# A nanobody against a DUF4279 domain protein

The starting design was a nanobody (VHH) modelled against a DUF4279 domain-containing protein from Caryophanon tenue.

Target sequence: MAQTTLYAYLQFRGNDDFPLEVVTERLGIEPTTTWKVGDRVREIMPLERFYTSWEYKVAKRETRYVEDVLQPIYDLFSTKATMICALKEELQMDVHIALVMEVEQGDMPGFEVTAAYSQFLSSIGASLDVDMYIYPFEEREMDA

Starting nanobody: EVQLVESGGGLVQAGGSLRLSCVASGIRPRLGFAAWYRQPPGNERDWVATIDRRYTKYADSVKGRFTVSRDNAKNTLYLQMNSLEPEDTATYYCWDYDNDIWGQGTLVTVSS

Co-folded model of the target and the binder:
Amino acid sequence: MAQTTLYAYLQFRGNDDFPLEVVTERLGIEPTTTWKVGDRVREIMPLERFYTSWEYKVAKRETRYVEDVLQPIYDLFSTKATMICALKEELQMDVHIALVMEVEQGDMPGFEVTAAYSQFLSSIGASLDVDMYIYPFEEREMDA
Amino acid sequence: EVQLVESGGGLVQAGGSLRLSCVASGIRPRLGFAAWYRQPPGNERDWVATIDRRYTKYADSVKGRFTVSRDNAKNTLYLQMNSLEPEDTATYYCWDYDNDIWGQGTLVTVSS
């Protein structure tokens, strides 16, 4: 039976091609995923990325506790607020944190933004973006 | 397998509005990164709009007139089309990145 999963990521986003390696070097943090504006999304699909992205993703976990995926982002980035703000201005990019919930069997996570997390978001000028996908219940085989 | 079904097409007079829907169904139907395309009669399929979670981009020909949005609780992508012009006449398709699939399309006819 499928279980509810969560993941989260911090993303720097810019409309223009900004130097991704500068973000990595200044923060001392390797991104999990990057792309540049104009990159092809798929080889045969004529669709391009319409923004440049530097992303650090906490991999999907089977959990109902949002802190399991939000706390690692806090732990890694909360001490870097001054540098993040400098980078945002220098590179003309925005930052946000996304929390993605993939809900199975109606098993909804609780959700709280703690005072500490709220302070962290404010310190870097980031939004918290919550995406919630509520999947249909699994069907059971009917007995004969 | 995920399937996409477009609806909401029809005949509308120039200057009018229509709202198209694209409903995803099946196992784990999500529309996190998706797009609208349209195919005018006798022409190639043209890009209309993309939504990547909360970020959107529009073709110049529809910017300011069309709005893409998403309702994750219903696994539905919307295209609100305002100030329709005869040049907007086409079969409209939605496309989903995660599954790389298209819907069957919904026809929009804009009459003068």

Every structure and binding outcome here was computed, and none was measured. Residues are numbered sequentially along each chain, not by an antibody scheme.

The binder's CDR1 lay against target Tyr133 and Tyr135 and formed salt bridges with Glu102 and Glu104. CDR2 gathered around target Phe50 and Tyr51, while CDR3 and the nearby framework met the loop bearing Val41, Arg42, Met45 and Leu47. Each trial was built on, and compared with, the best design so far, called the parent.

## CDR2 and the target loop around Phe50

In trial 1, with D52G, the complex was predicted to form far less readily. Binder Asp52 had rested against target Phe50 and Tyr51 and hydrogen-bonded to Tyr51. Glycine offers no side chain for either job, and the binder could no longer be placed reliably.

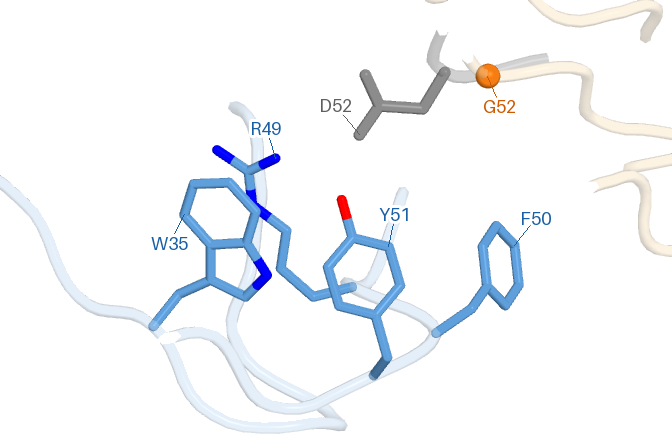
D52G near target Arg49, Phe50 and Tyr51, with the old side chain gray, the new orange and target residues blue. Throughout, dashed lines are the polar contacts of just the one model drawn; the description keeps to bonds found in a majority of the models.

Under D52A and R53E, in trial 2, the modelled interface became much weaker, again with no dependable pose. Alanine cannot supply the hydrogen bond to target Tyr51, and glutamate reversed the charge of an arginine that had bonded to target Tyr9. Either could have been responsible.

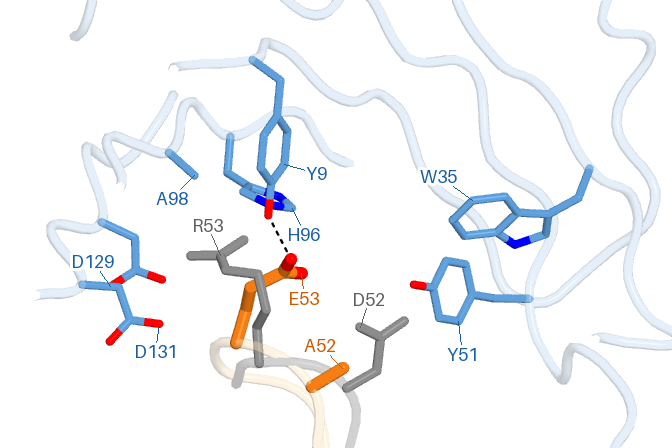
D52A and R53E near target Tyr9, Tyr51, Asp129 and Asp131.

Introducing G26I and D52M in trial 3 lowered predicted affinity. Binder position 26 made no stable contact before or after. Met52 still touched target Tyr51 but lost the hydrogen bond and the Phe50 contact, suggesting that nonpolar bulk was a poor replacement for aspartate.

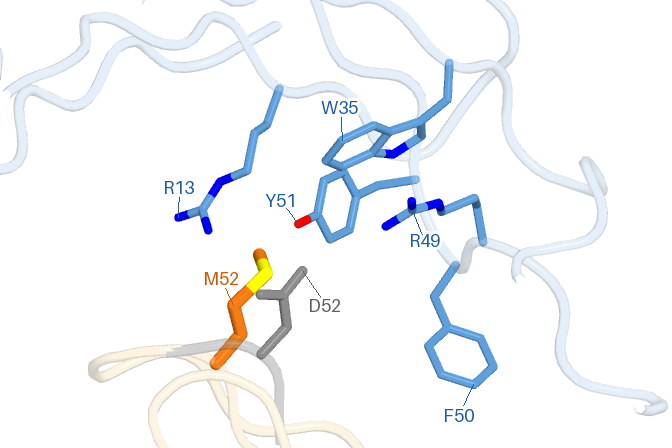
D52M near target Arg49, Phe50 and Tyr51.

With F33P and K57V, in trial 4, the complex was expected to form far less readily. Binder Phe33 had leaned on target Val41 and Leu47, and Lys57 on Phe50. Proline might also have distorted the backbone, but no reliable pose emerged to show what mattered.

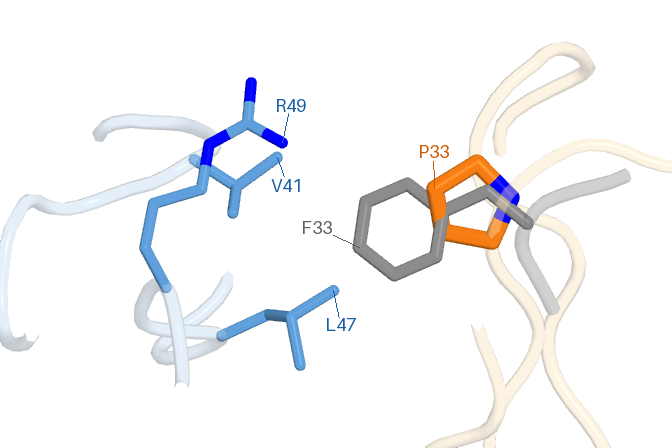
F33P near target Val41, Leu47 and Arg49.

## The CDR1 and CDR2 surfaces

Under R30L, in trial 5, the computed interface became neither clearly stronger nor weaker. Binder Arg30 had hydrogen-bonded to target Tyr7 and paired with Glu102, whereas leucine only grazed Tyr133. New salt bridges, from binder Asp52 to target Arg49 and binder Arg53 to target Glu55, may have compensated. The parent was kept.

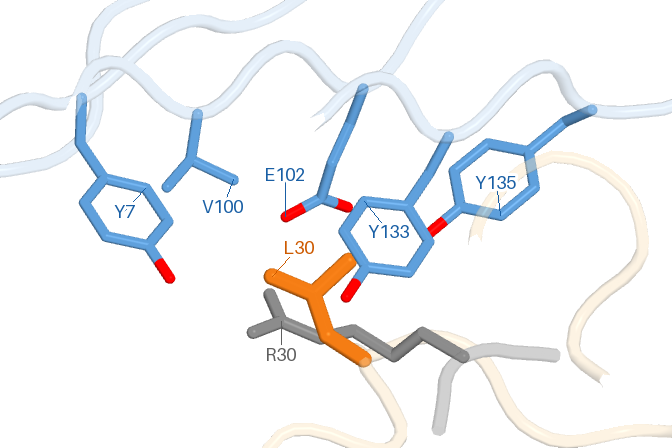
R30L near target Tyr7, Glu102, Tyr133 and Tyr135.

Introducing T50M in trial 6 reduced predicted affinity. Methionine kept threonine's contact with target Phe50 and added Leu47, but binder Asp52 lost Phe50 and binder Tyr55 lost target His96. The long side chain may have nudged CDR2 out of place.

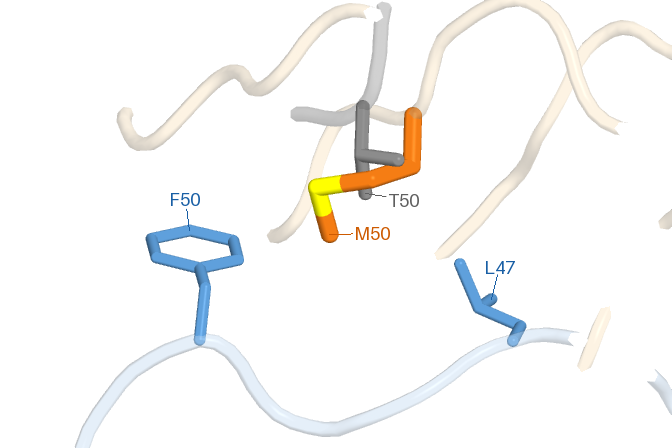
T50M near target Leu47 and Phe50.

With D52S, in trial 7, the complex was predicted to form less readily. Although serine can form hydrogen bonds, it held no lasting contact with target Phe50 or Tyr51. Every replacement tried pointed to a need for aspartate's particular combination of reach and charge.

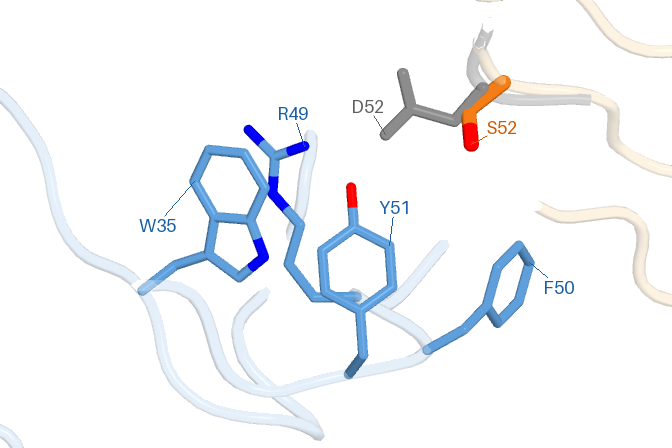
D52S near target Arg49, Phe50 and Tyr51.

Under Y55K and T56M, in trial 8, the modelled interface became stronger, and this design became the parent. Binder Tyr55 had contacted target Arg13, Phe50 and His96. Lysine lay against Phe50 and Tyr51, where its long carbon chain could suit the rings. Position 56 only brushed Phe50 before and after, but neither substitution was tested alone.

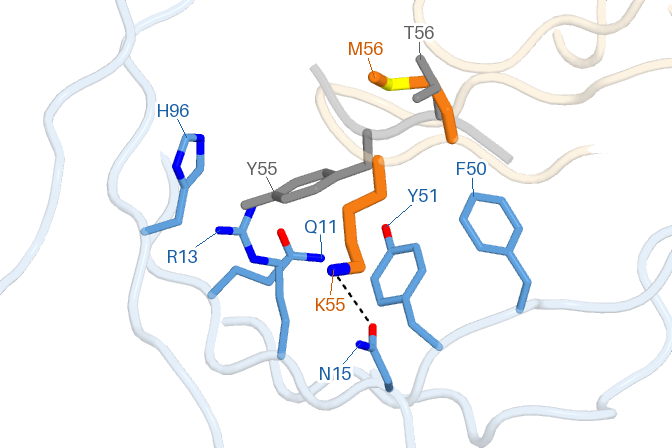
Y55K and T56M near target Arg13, Phe50, Tyr51 and His96.

Introducing R53K and R54H in trial 9 lowered expected affinity. In the new parent, binder Arg53 and Arg54 formed salt bridges with target Glu55 and Asp129, respectively. Lys53 kept only the packing against Tyr9, and the largely neutral His54 made a hydrogen bond to Asp129. Losing the charge pairs plausibly explained the decline.

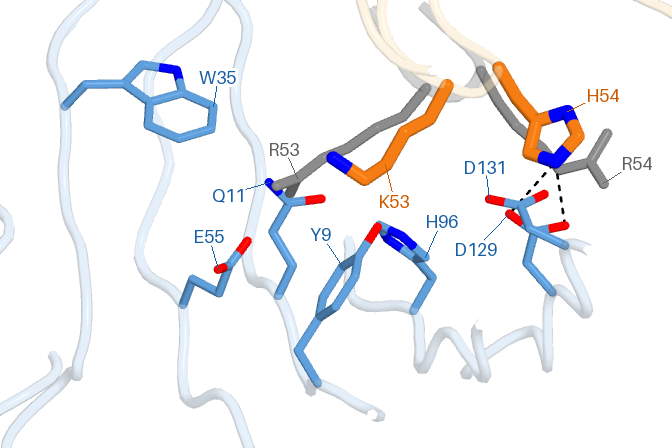
R53K and R54H near target Tyr9, Glu55 and Asp129.

With P29L and F33Y, in trial 10, the complex was predicted to form far less readily. Binder Pro29 had sat against target Tyr135 and made a backbone hydrogen bond to it, while leucine merely skimmed Tyr133. Tyr33 retained the Val41 and Leu47 contacts. Suspicion therefore fell on losing the rigid proline, though the added hydroxyl could also have hurt.

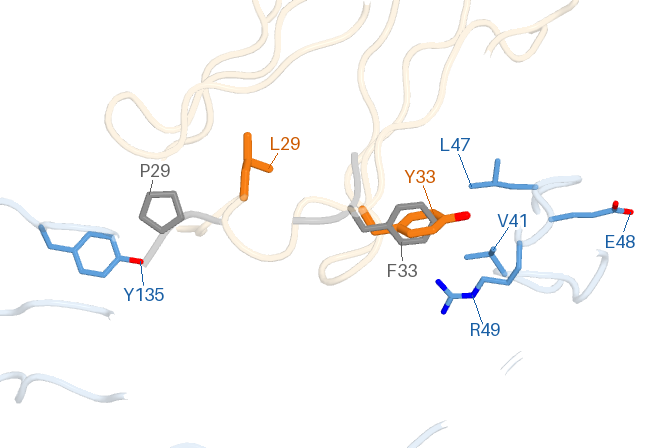
P29L and F33Y near target Val41, Leu47 and Tyr135.

## The three CDRs across the target's sheet and loops

Under R54N and Y97M, in trial 11, the computed interface stayed about as strong, and the parent remained. Binder Asn54 exchanged the salt bridge with target Asp129 for hydrogen bonds to Arg13 and His96. Met97 kept the backbone bond to target Arg42, but packed against Leu47 instead of Val41 and Arg42. Gains and losses may have balanced.

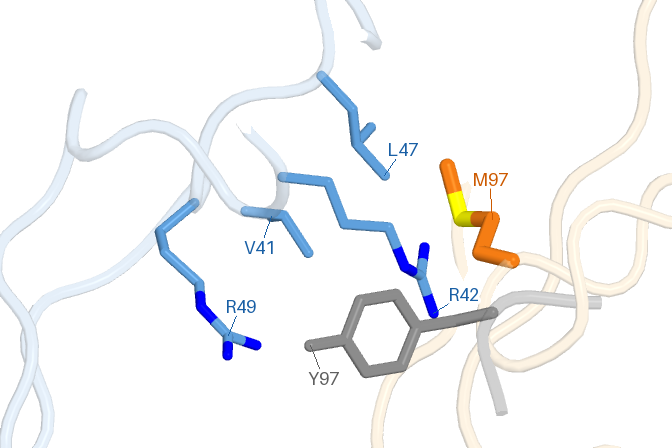
Y97M near target Val41, Arg42 and Leu47.

Introducing R28T and R53G in trial 12 reduced predicted affinity. Binder Thr28 still touched target Tyr135 but lacked arginine's links to Thr5, Glu102 and Glu104. Gly53 gave up both Tyr9 and Glu55. Both changes removed positive charge beside acidic target residues, so either could have contributed.

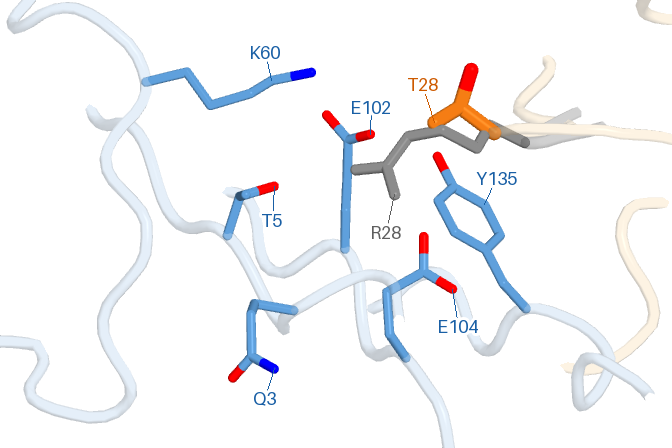
R28T near target Thr5, Glu102, Glu104 and Tyr135.

With R53G and K55Y, in trial 13, the complex was expected to form less readily. The restored binder Tyr55 regained target Arg13 and His96 while keeping Phe50 and Tyr51, but Gly53 again lost Tyr9 and Glu55. This fitted a useful role for Arg53, although reversing Y55K might also have counted.

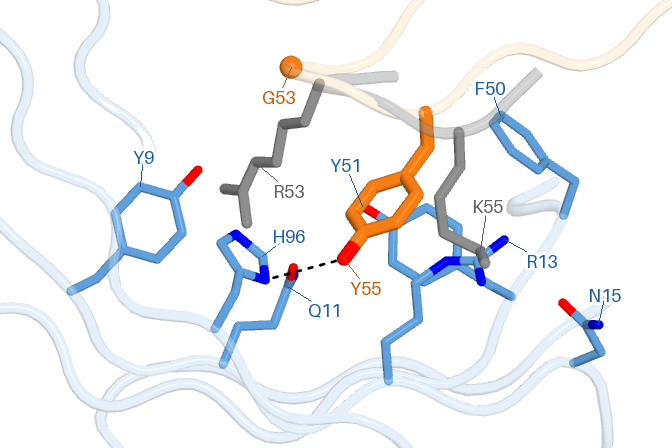
R53G and K55Y near target Tyr9, Arg13, Phe50, Tyr51 and His96.

Under G32F and Y97R, in trial 14, the modelled interface became stronger, making this the parent. Binder Gly32 had only grazed target Tyr133, whereas phenylalanine lightly touched Tyr7, Tyr9, Asp131 and Tyr133, perhaps filling a gap over the sheet. Arg97 kept target Val41, lost Arg42 and came close to the like-charged Arg49. Binder framework residues Tyr37 and Arg45 gained contacts with target Met45. These mixed changes did not clearly explain the gain or assign it to either substitution.

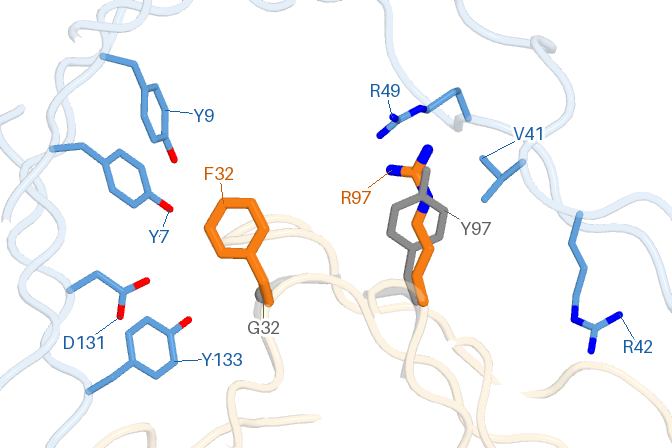
G32F and Y97R near target Tyr9, Val41, Arg49 and Tyr133.

Introducing T50V in trial 15 raised predicted affinity, and it was carried forward. Valine kept target Phe50 and added Leu47, while binder Tyr37 gained packing against target Met45. Methionine had reached Leu47 too, in an earlier parent, so that contact alone was not enough. Valine probably suited the site by keeping threonine's compact, branched shape while replacing its hydroxyl with a methyl group.

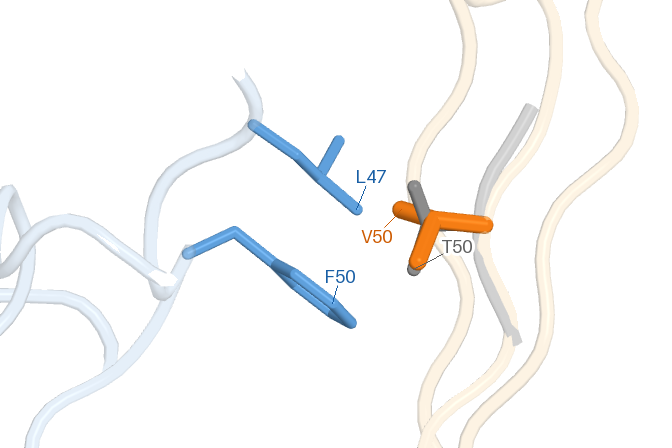
T50V near target Leu47 and Phe50.

## The whole interface

The best design overall came from trial 15 and carried G32F, T50V, Y55K, T56M and Y97R. It had a confidently modelled interface and was predicted to bind far better than the start.

Final nanobody: EVQLVESGGGLVQAGGSLRLSCVASGIRPRLFFAAWYRQPPGNERDWVAVIDRRKMKYADSVKGRFTVSRDNAKNTLYLQMNSLEPEDTATYYCWDRDNDIWGQGTLVTVSS

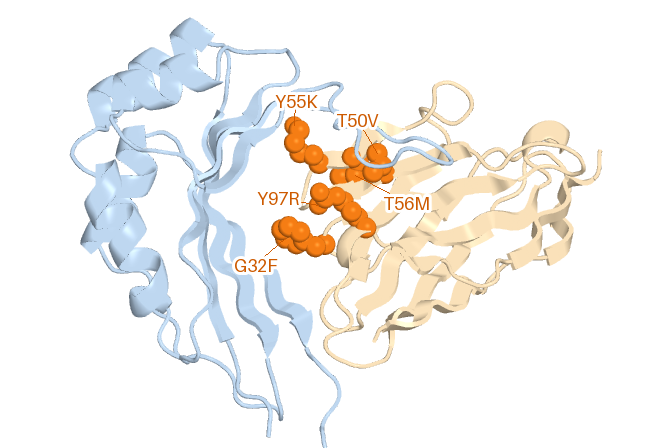
The final complex, with the target pale blue, the binder pale orange and side chains that differ from the start as orange spheres.

The predictions favored a CDR2 fitted closely to the target loop spanning Leu47 to Tyr51. The clearest preferences were a compact nonpolar residue at binder position 50 and aspartate at 52, which finally engaged target Arg49, Phe50 and Tyr51. Paired substitutions also supported keeping Pro29 against target Tyr135, Phe33 against Val41 and Leu47, and arginines at 28 and 53 facing Glu104 and Glu55. Binder Lys55 with Met56, and Phe32 with Arg97, were favored only as pairs, while positions 30 and 54 appeared more tolerant.

The predictions argued against a long side chain at binder position 50 and against replacing Asp52. They also advised caution with proline at 33 or with stripping the charge from 53.